User: The target is a 2Fe-2S ferredoxin-type domain-containing protein from the Nitrospinae/Tectomicrobia group.

Target sequence: MATVRIENLGIEYEGETGWNLLECDLLREVDHPHDCGGNCACSTCKVAVILGGENLSPQGEDERDTLDAYGWDPDAFRLACQCVIQGGGEIVIRLPDPE

Starting minibinder sequence: PNYTMTVDRDKGEALASWESESRLSEREGRRLARQIVKDAGLAPGSDVDAMTMDLKYKSANSLLFGLTDKGVTINVLFPQDGNEIQALALARPN

Model: Every structure and effect described here comes from computational prediction, not from measurement.

User: How should the binder mutant A60H+N75W+P79F rank against the starting design?

Model: Far below it in predicted binding, so the start remains the working design. Originally, binder Asn75 hydrogen-bonds to the backbone of target Leu27, Pro79 rests on target Trp19, and loop residue Ala60 grazes target Asn39. The mutant has no reliable placement. Three larger side chains may crowd the interface, but none can be blamed individually.

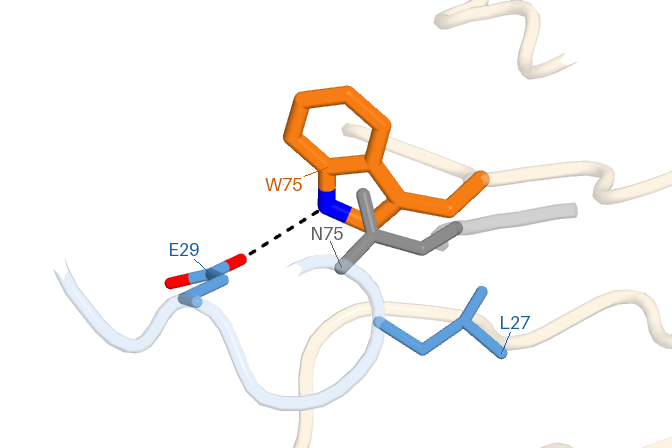
N75W is shown with the old side chain in gray, the new one in orange, and target Leu27 and Glu29 in blue. Throughout, dashed lines are the polar contacts of just the one model drawn; the text counts only contacts that most of the models share.

User: What is the verdict on D8E+G45D?

Model: Detrimental, by prediction. Neither binder position 8, in the first strand, nor 45, in a loop, keeps contact with the target before or after. Binder Leu64 and Leu77 nevertheless lose their packing against target Leu27. Replacing a flexible glycine might disturb the fold, an indirect effect that the contacts cannot establish.

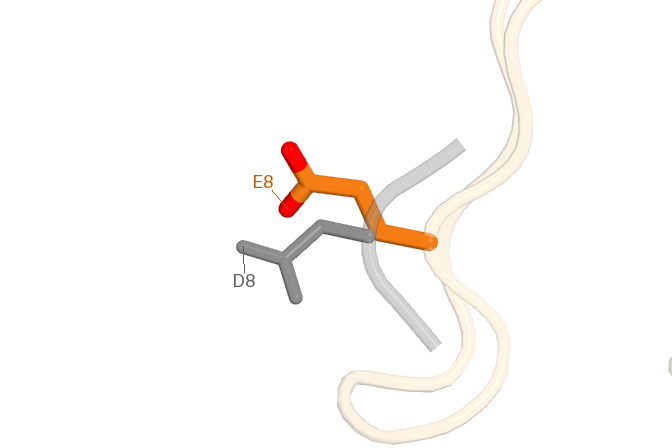
D8E is shown, with no target residue near enough to draw.

User: What happens to binding with S62T+N75L?

Model: It is predicted to deteriorate sharply. In the working design, binder Ser62 hydrogen-bonds to target Glu23, and Asn75 to the backbone of target Leu27. The mutant yields no trustworthy complex. Leucine's side chain cannot hydrogen-bond, and threonine adds a methyl beside the hydroxyl, so either could upset these polar contacts with the target's helix.

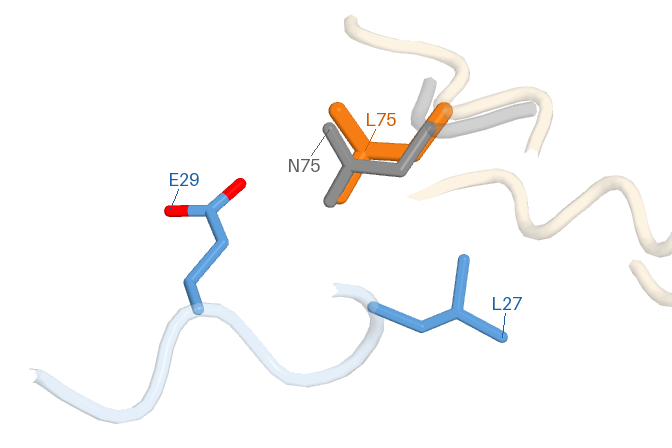
N75L appears beside target Leu27 and Glu29.

User: Does G66R+Q86E strengthen the binder's hold?

Model: Yes, predicted binding strengthens, and this becomes the working design. Binder Gly66, in the fourth strand, has no lasting contact, whereas Arg66 lies against target Glu29. Position 86 only brushes target Trp19 either way. Binder Asn75 trades its bond to target Leu27 for packing on Glu29, binder Leu88 reaches target Glu16, and binder Lys56 loses its salt bridge to target Glu29. A long, positive side chain plausibly suits that acidic spot, though the two mutations are not separated.

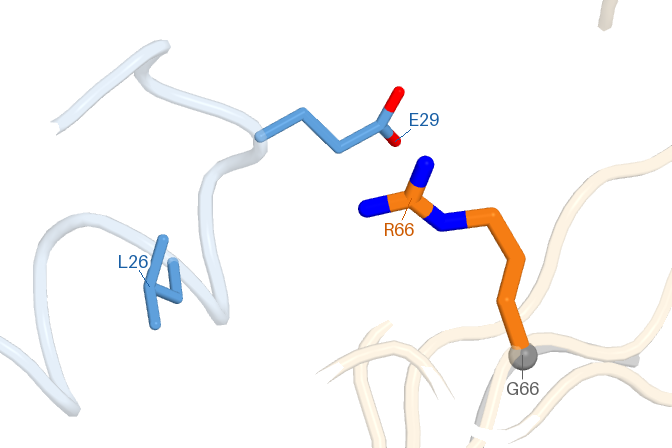
G66R is drawn with target Leu26 and Glu29.

User: Is G45D+A60I a tighter or a looser binder than the working design?

Model: Much looser, as modelled. Binder Gly45 has no steady partner on the target, and Ala60 just reaches target Asn39; with both replaced, no dependable binding arrangement emerges. The loops may need small residues here, but such sparse contacts do not explain so large a drop.

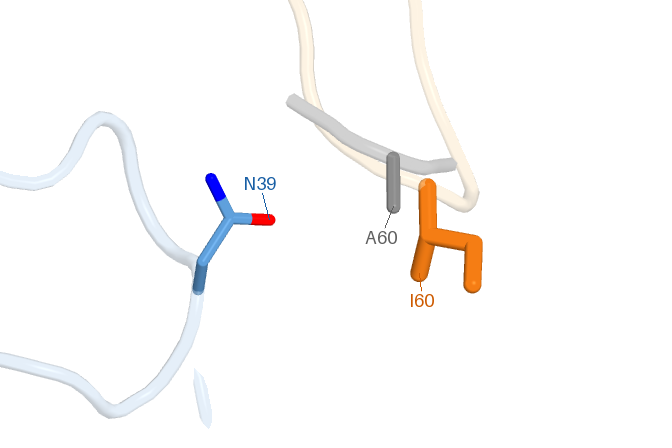
A60I is shown near target Asn39.

User: Where does L64Y+L77R rank?

Model: Far below the working design in predicted binding. Binder Leu64 normally covers target Leu26 and Leu27, while Leu77, on the next strand, meets target Trp19, Glu23 and Leu27. The mutant cannot be placed with confidence. This largely hydrophobic patch probably accommodates a bulky tyrosine or a buried charge poorly, even with target Glu23 nearby.

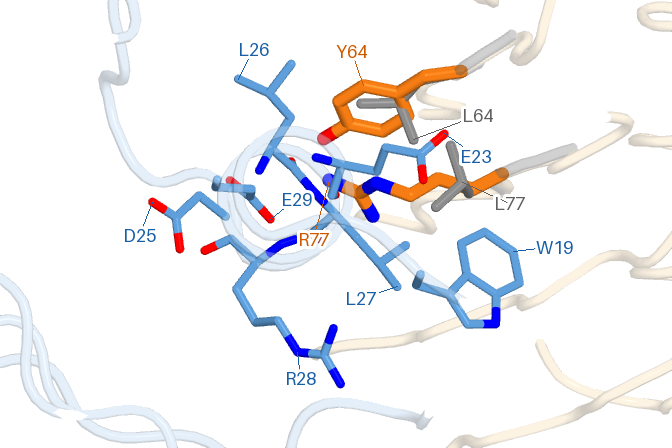
L64Y+L77R is laid onto the earlier design's pose, facing target residues including Trp19, Glu23, Leu26 and Leu27.

User: What is the verdict on S59T+L77Q+R92L?

Model: Strongly detrimental in the prediction. Binder Thr59 packs against target Gly38, where serine only skims Gly37. Binder Gln77 keeps leucine's partners and adds a hydrogen bond to the backbone of target Glu23. Binder Leu92 still touches target Glu29 but loses arginine's salt bridge, although binder Arg66 forms one instead. Binder Tyr57 also loses its hydrogen bond to the backbone of target Gly37. Putting a polar amide in the hydrophobic patch and removing a charge may cost more than the new bonds return.

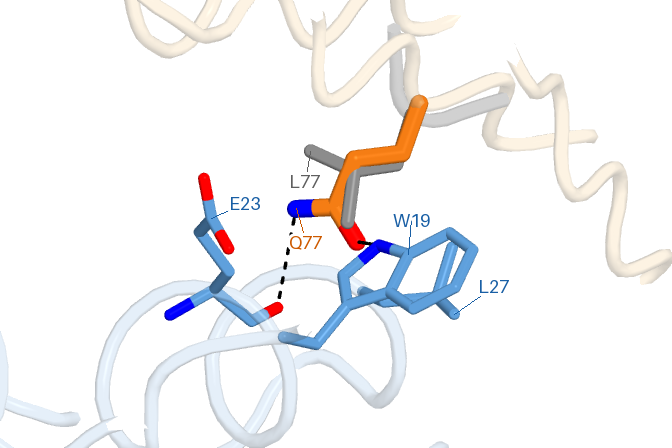
L77Q is shown among target Trp19, Glu23 and Leu27.

User: What happens when the binder carries Y57R+R66W?

Model: Binding is expected to fall steeply. Binder Tyr57, in the third strand, nestles among target Leu22, Leu26, His34 and Gly37, while binder Arg66 meets target Glu29. No convincing complex forms with the replacements. Arginine likely fills the ring's niche poorly, and tryptophan removes a positive charge beside an acid; either could contribute.

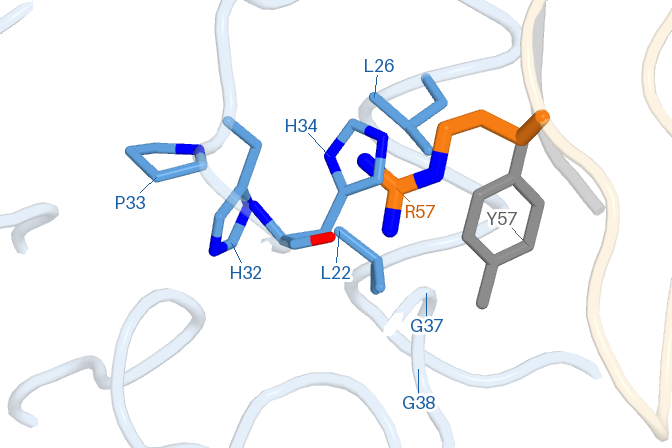
Y57R is overlaid on the earlier design's pose, near target residues including Leu22, Leu26, His34 and Gly37.

User: Does S20K+R23K+P79R strengthen the hold?

Model: Yes, computed binding improves, and all three mutations join the working design. Binder Arg79, in the fifth strand, lies against target Trp19 as proline does. Binder Glu86 now packs there too, while Arg92 loses its packing on target Glu29. Binder loop positions 20 and 23 have no stable target contact in either form. Arginine can pair favorably with an aromatic ring, which may help, but its share is not isolated.

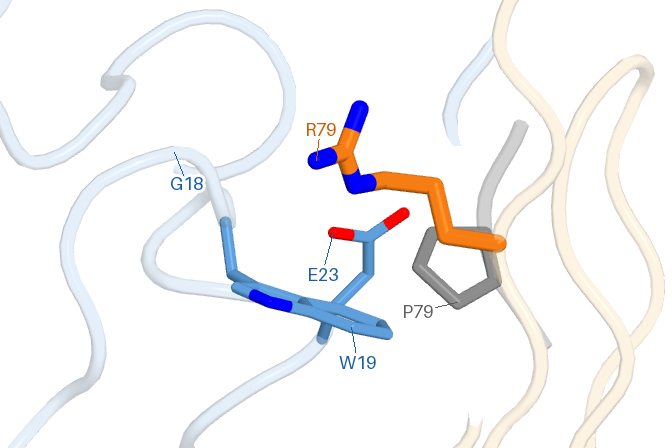
P79R is drawn with target Gly18, Trp19 and Glu23.

User: Is D8E+D54E tighter or looser?

Model: Tighter, by prediction, so both mutations carry forward. Neither binder strand position engages the target, as aspartate or as the longer glutamate. Binder Arg92 regains its packing against target Glu29, but the contacts offer no direct explanation. D8E also appears in the weaker D8E+G45D mutant, so its own effect remains unclear.

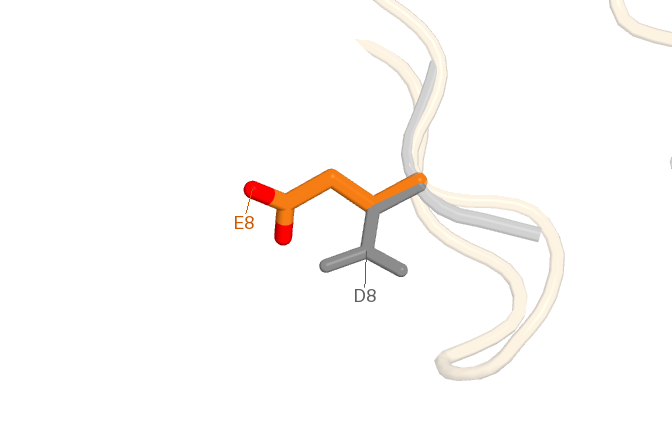
D8E is shown in close-up, with no target residue within drawing range.

User: How does S59G+L90Y+R92K rank?

Model: Below the working design in modelled binding. Each position keeps its partners: binder Gly59 grazes target Gly37, Tyr90 lies on target Leu27 and Arg28, and Lys92 retains the salt bridge to target Glu29. Binder Arg66 even gains a salt bridge to that glutamate, and Asn75 a hydrogen bond to the backbone of target Leu27. These contacts leave the decline unexplained; a floppier loop or poorer fit along the sixth strand is possible.

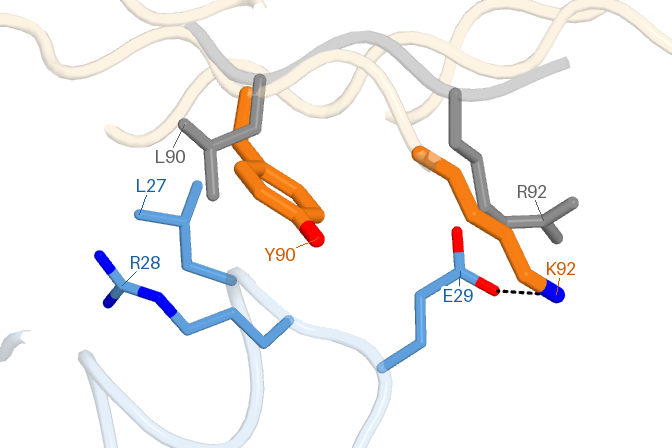
L90Y+R92K appears opposite target Leu27, Arg28 and Glu29.

User: What is the verdict on K20S+E86Q?

Model: Detrimental to predicted binding. Both mutations restore starting residues. Binder Gln86 only brushes target Trp19, against which Glu86 packs, and binder position 20 stays off the interface. Binder Arg66, Asn75 and Arg92 lose their packing on target Glu29, though Arg66 gains a salt bridge to it and Asn75 a bond to target Leu27. Glu86 may help hold binder Arg79 by the tryptophan, but K20S could matter too.

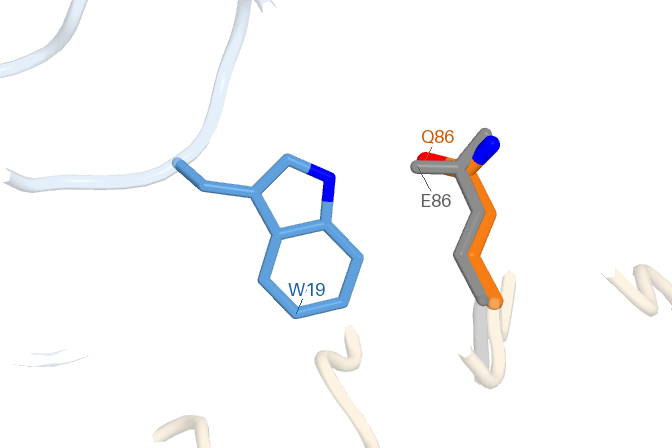
E86Q is shown next to target Trp19.

User: What happens to binding with K58L+R79F?

Model: It probably deteriorates, according to the model. In the working design, binder Arg79 both covers target Trp19 and hydrogen-bonds to the backbone of target Gly18. Phe79 touches target Trp19 and Glu23 but cannot make that bond, and binder Glu86 loses its packing on the tryptophan. Binder position 58 skims target Gly37 either way. This edge seems to reward polar reach as well as hydrophobic surface.

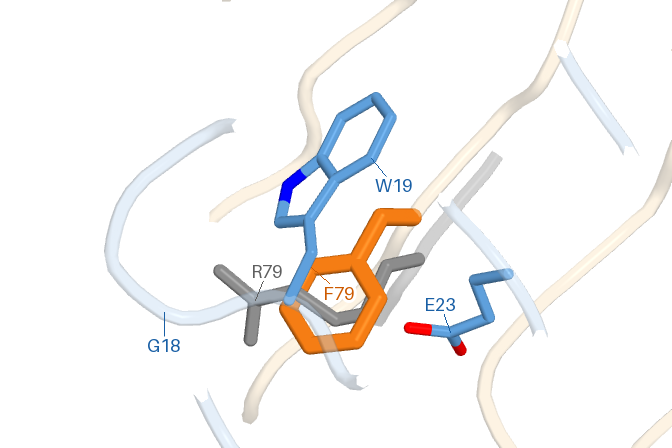
R79F is drawn beside target Gly18, Trp19 and Glu23.

User: Does L77P+L88A strengthen the hold?

Model: No, predicted binding gets much weaker. Both binder leucines press against target Trp19 and Leu27, with Leu77 also meeting target Glu23 and Leu88 target Glu16. Without them, the binder's placement is uncertain. Proline tends to disrupt a strand's backbone hydrogen bonds, and alanine is probably too short to cover the patch.

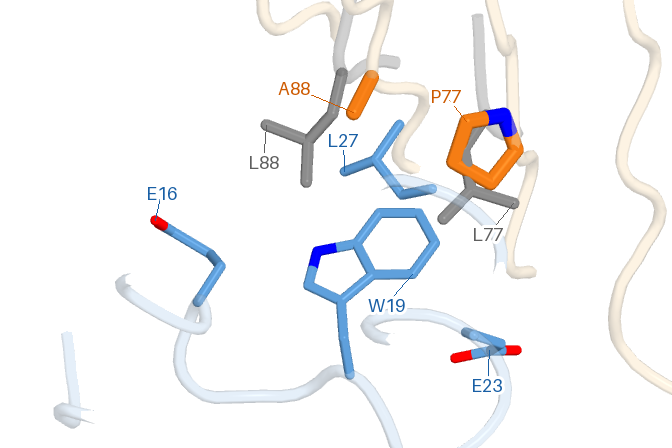
L77P+L88A is shown with target Glu16, Trp19, Glu23 and Leu27.

User: Is K56A+Y57F+R79L tighter or looser?

Model: Far looser in the prediction, and the binder shifts on the target. Binder Phe57 keeps only target His34 among tyrosine's partners and lacks the hydroxyl for bonding to target Gly37. Binder Leu79 meets target Glu23 instead of Gly18 and Trp19, while position 56 exchanges a faint touch on target His34 for one on Glu29. Binder Ser62 and Leu64 leave the target's helix for its His34 and Glu29 respectively, and binder Glu13 reaches target Trp19. The lost hydrogen bonds may help set the binder's alignment.

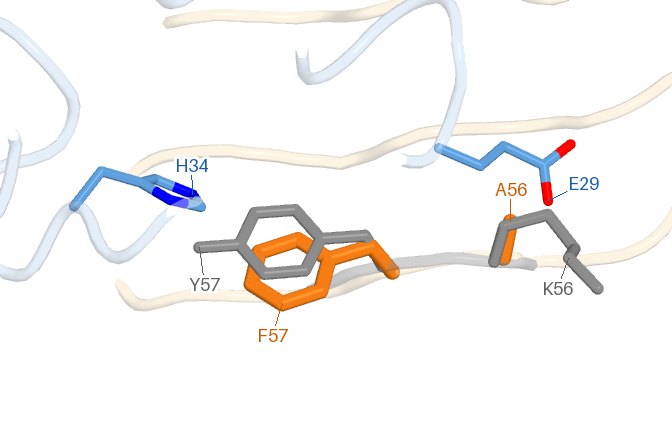
K56A+Y57F is shown near target Glu29 and His34, with the old binder laid onto the new pose.

User: Where does S59D+L64F rank?

Model: Far below the working design, as computed. Binder Leu64 fits against target Leu26 and Leu27, and Ser59 lightly touches target Gly37; the mutant has no credible bound arrangement. Both mutants with an aromatic residue at binder position 64 fare badly, suggesting limited room, although each carries another mutation that could be responsible.

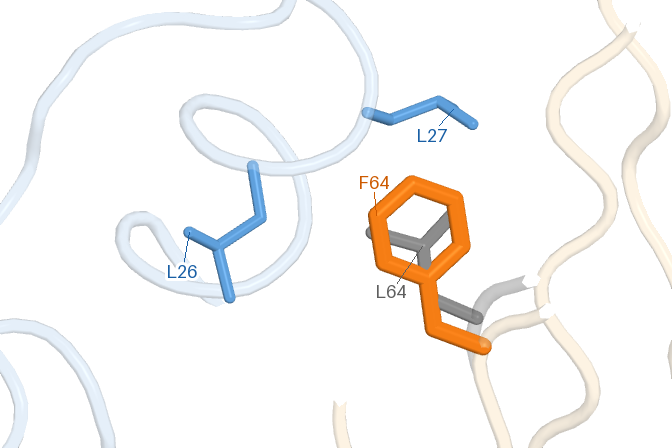
L64F faces target Leu26 and Leu27.

User: What is the verdict on Y57V+T73S?

Model: Strongly detrimental to expected binding. Binder Val57 scarcely reaches target Leu26 and Gly37, giving up tyrosine's packing and hydrogen bond, and binder Leu64 and Leu77 lose target Leu27. Binder Ser73 hydrogen-bonds to target Glu29, which threonine only grazes, and binder Lys56, Arg66 and Asn75 also gain hydrogen bonds. These apparently cannot make up for the lost packing.

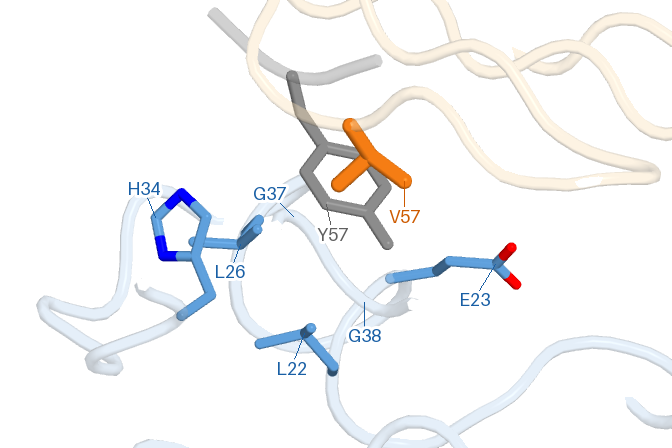
Y57V is drawn with target residues including Leu22, Leu26, His34 and Gly37.

User: Which design is best overall?

Model: The working design carrying D8E+S20K+R23K+D54E+G66R+P79R+Q86E. It is predicted to bind far better than the start, with a confidently modelled interface.

Final sequence: PNYTMTVERDKGEALASWEKESKLSEREGRRLARQIVKDAGLAPGSDVDAMTMELKYKSANSLLFRLTDKGVTINVLFRQDGNEIEALALARPN

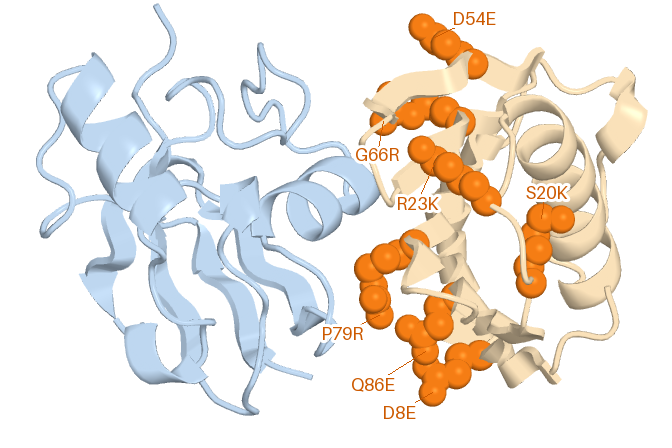
The whole final complex shows the target in pale blue and the binder in pale orange, with side chains that differ from the start as orange spheres.

User: What does this target want from a binder?

Model: The predictions favor a sheet with leucines at binder positions 64, 77, 88 and 90, covering target Trp19, Leu26 and Leu27. Beside them, binder Tyr57 supplies a ring for target Leu22, Leu26 and His34, and a hydrogen bond to the backbone of target Gly37.

Around that core, they favor polar side chains: binder Ser62 for target Glu23; binder Arg66, Asn75 and Arg92 around target Glu29; and binder Arg79 with Glu86 at target Trp19.

They argue against aromatic bulk at binder position 64, a polar residue or proline at 77, a shortened side chain at 88, hydrophobic replacements at 75, 79 or 92, and replacing Tyr57. Every mutant combines mutations, so these preferences are inferences. Across them, extra hydrogen bonds do not rescue predicted binding when the hydrophobic core is compromised.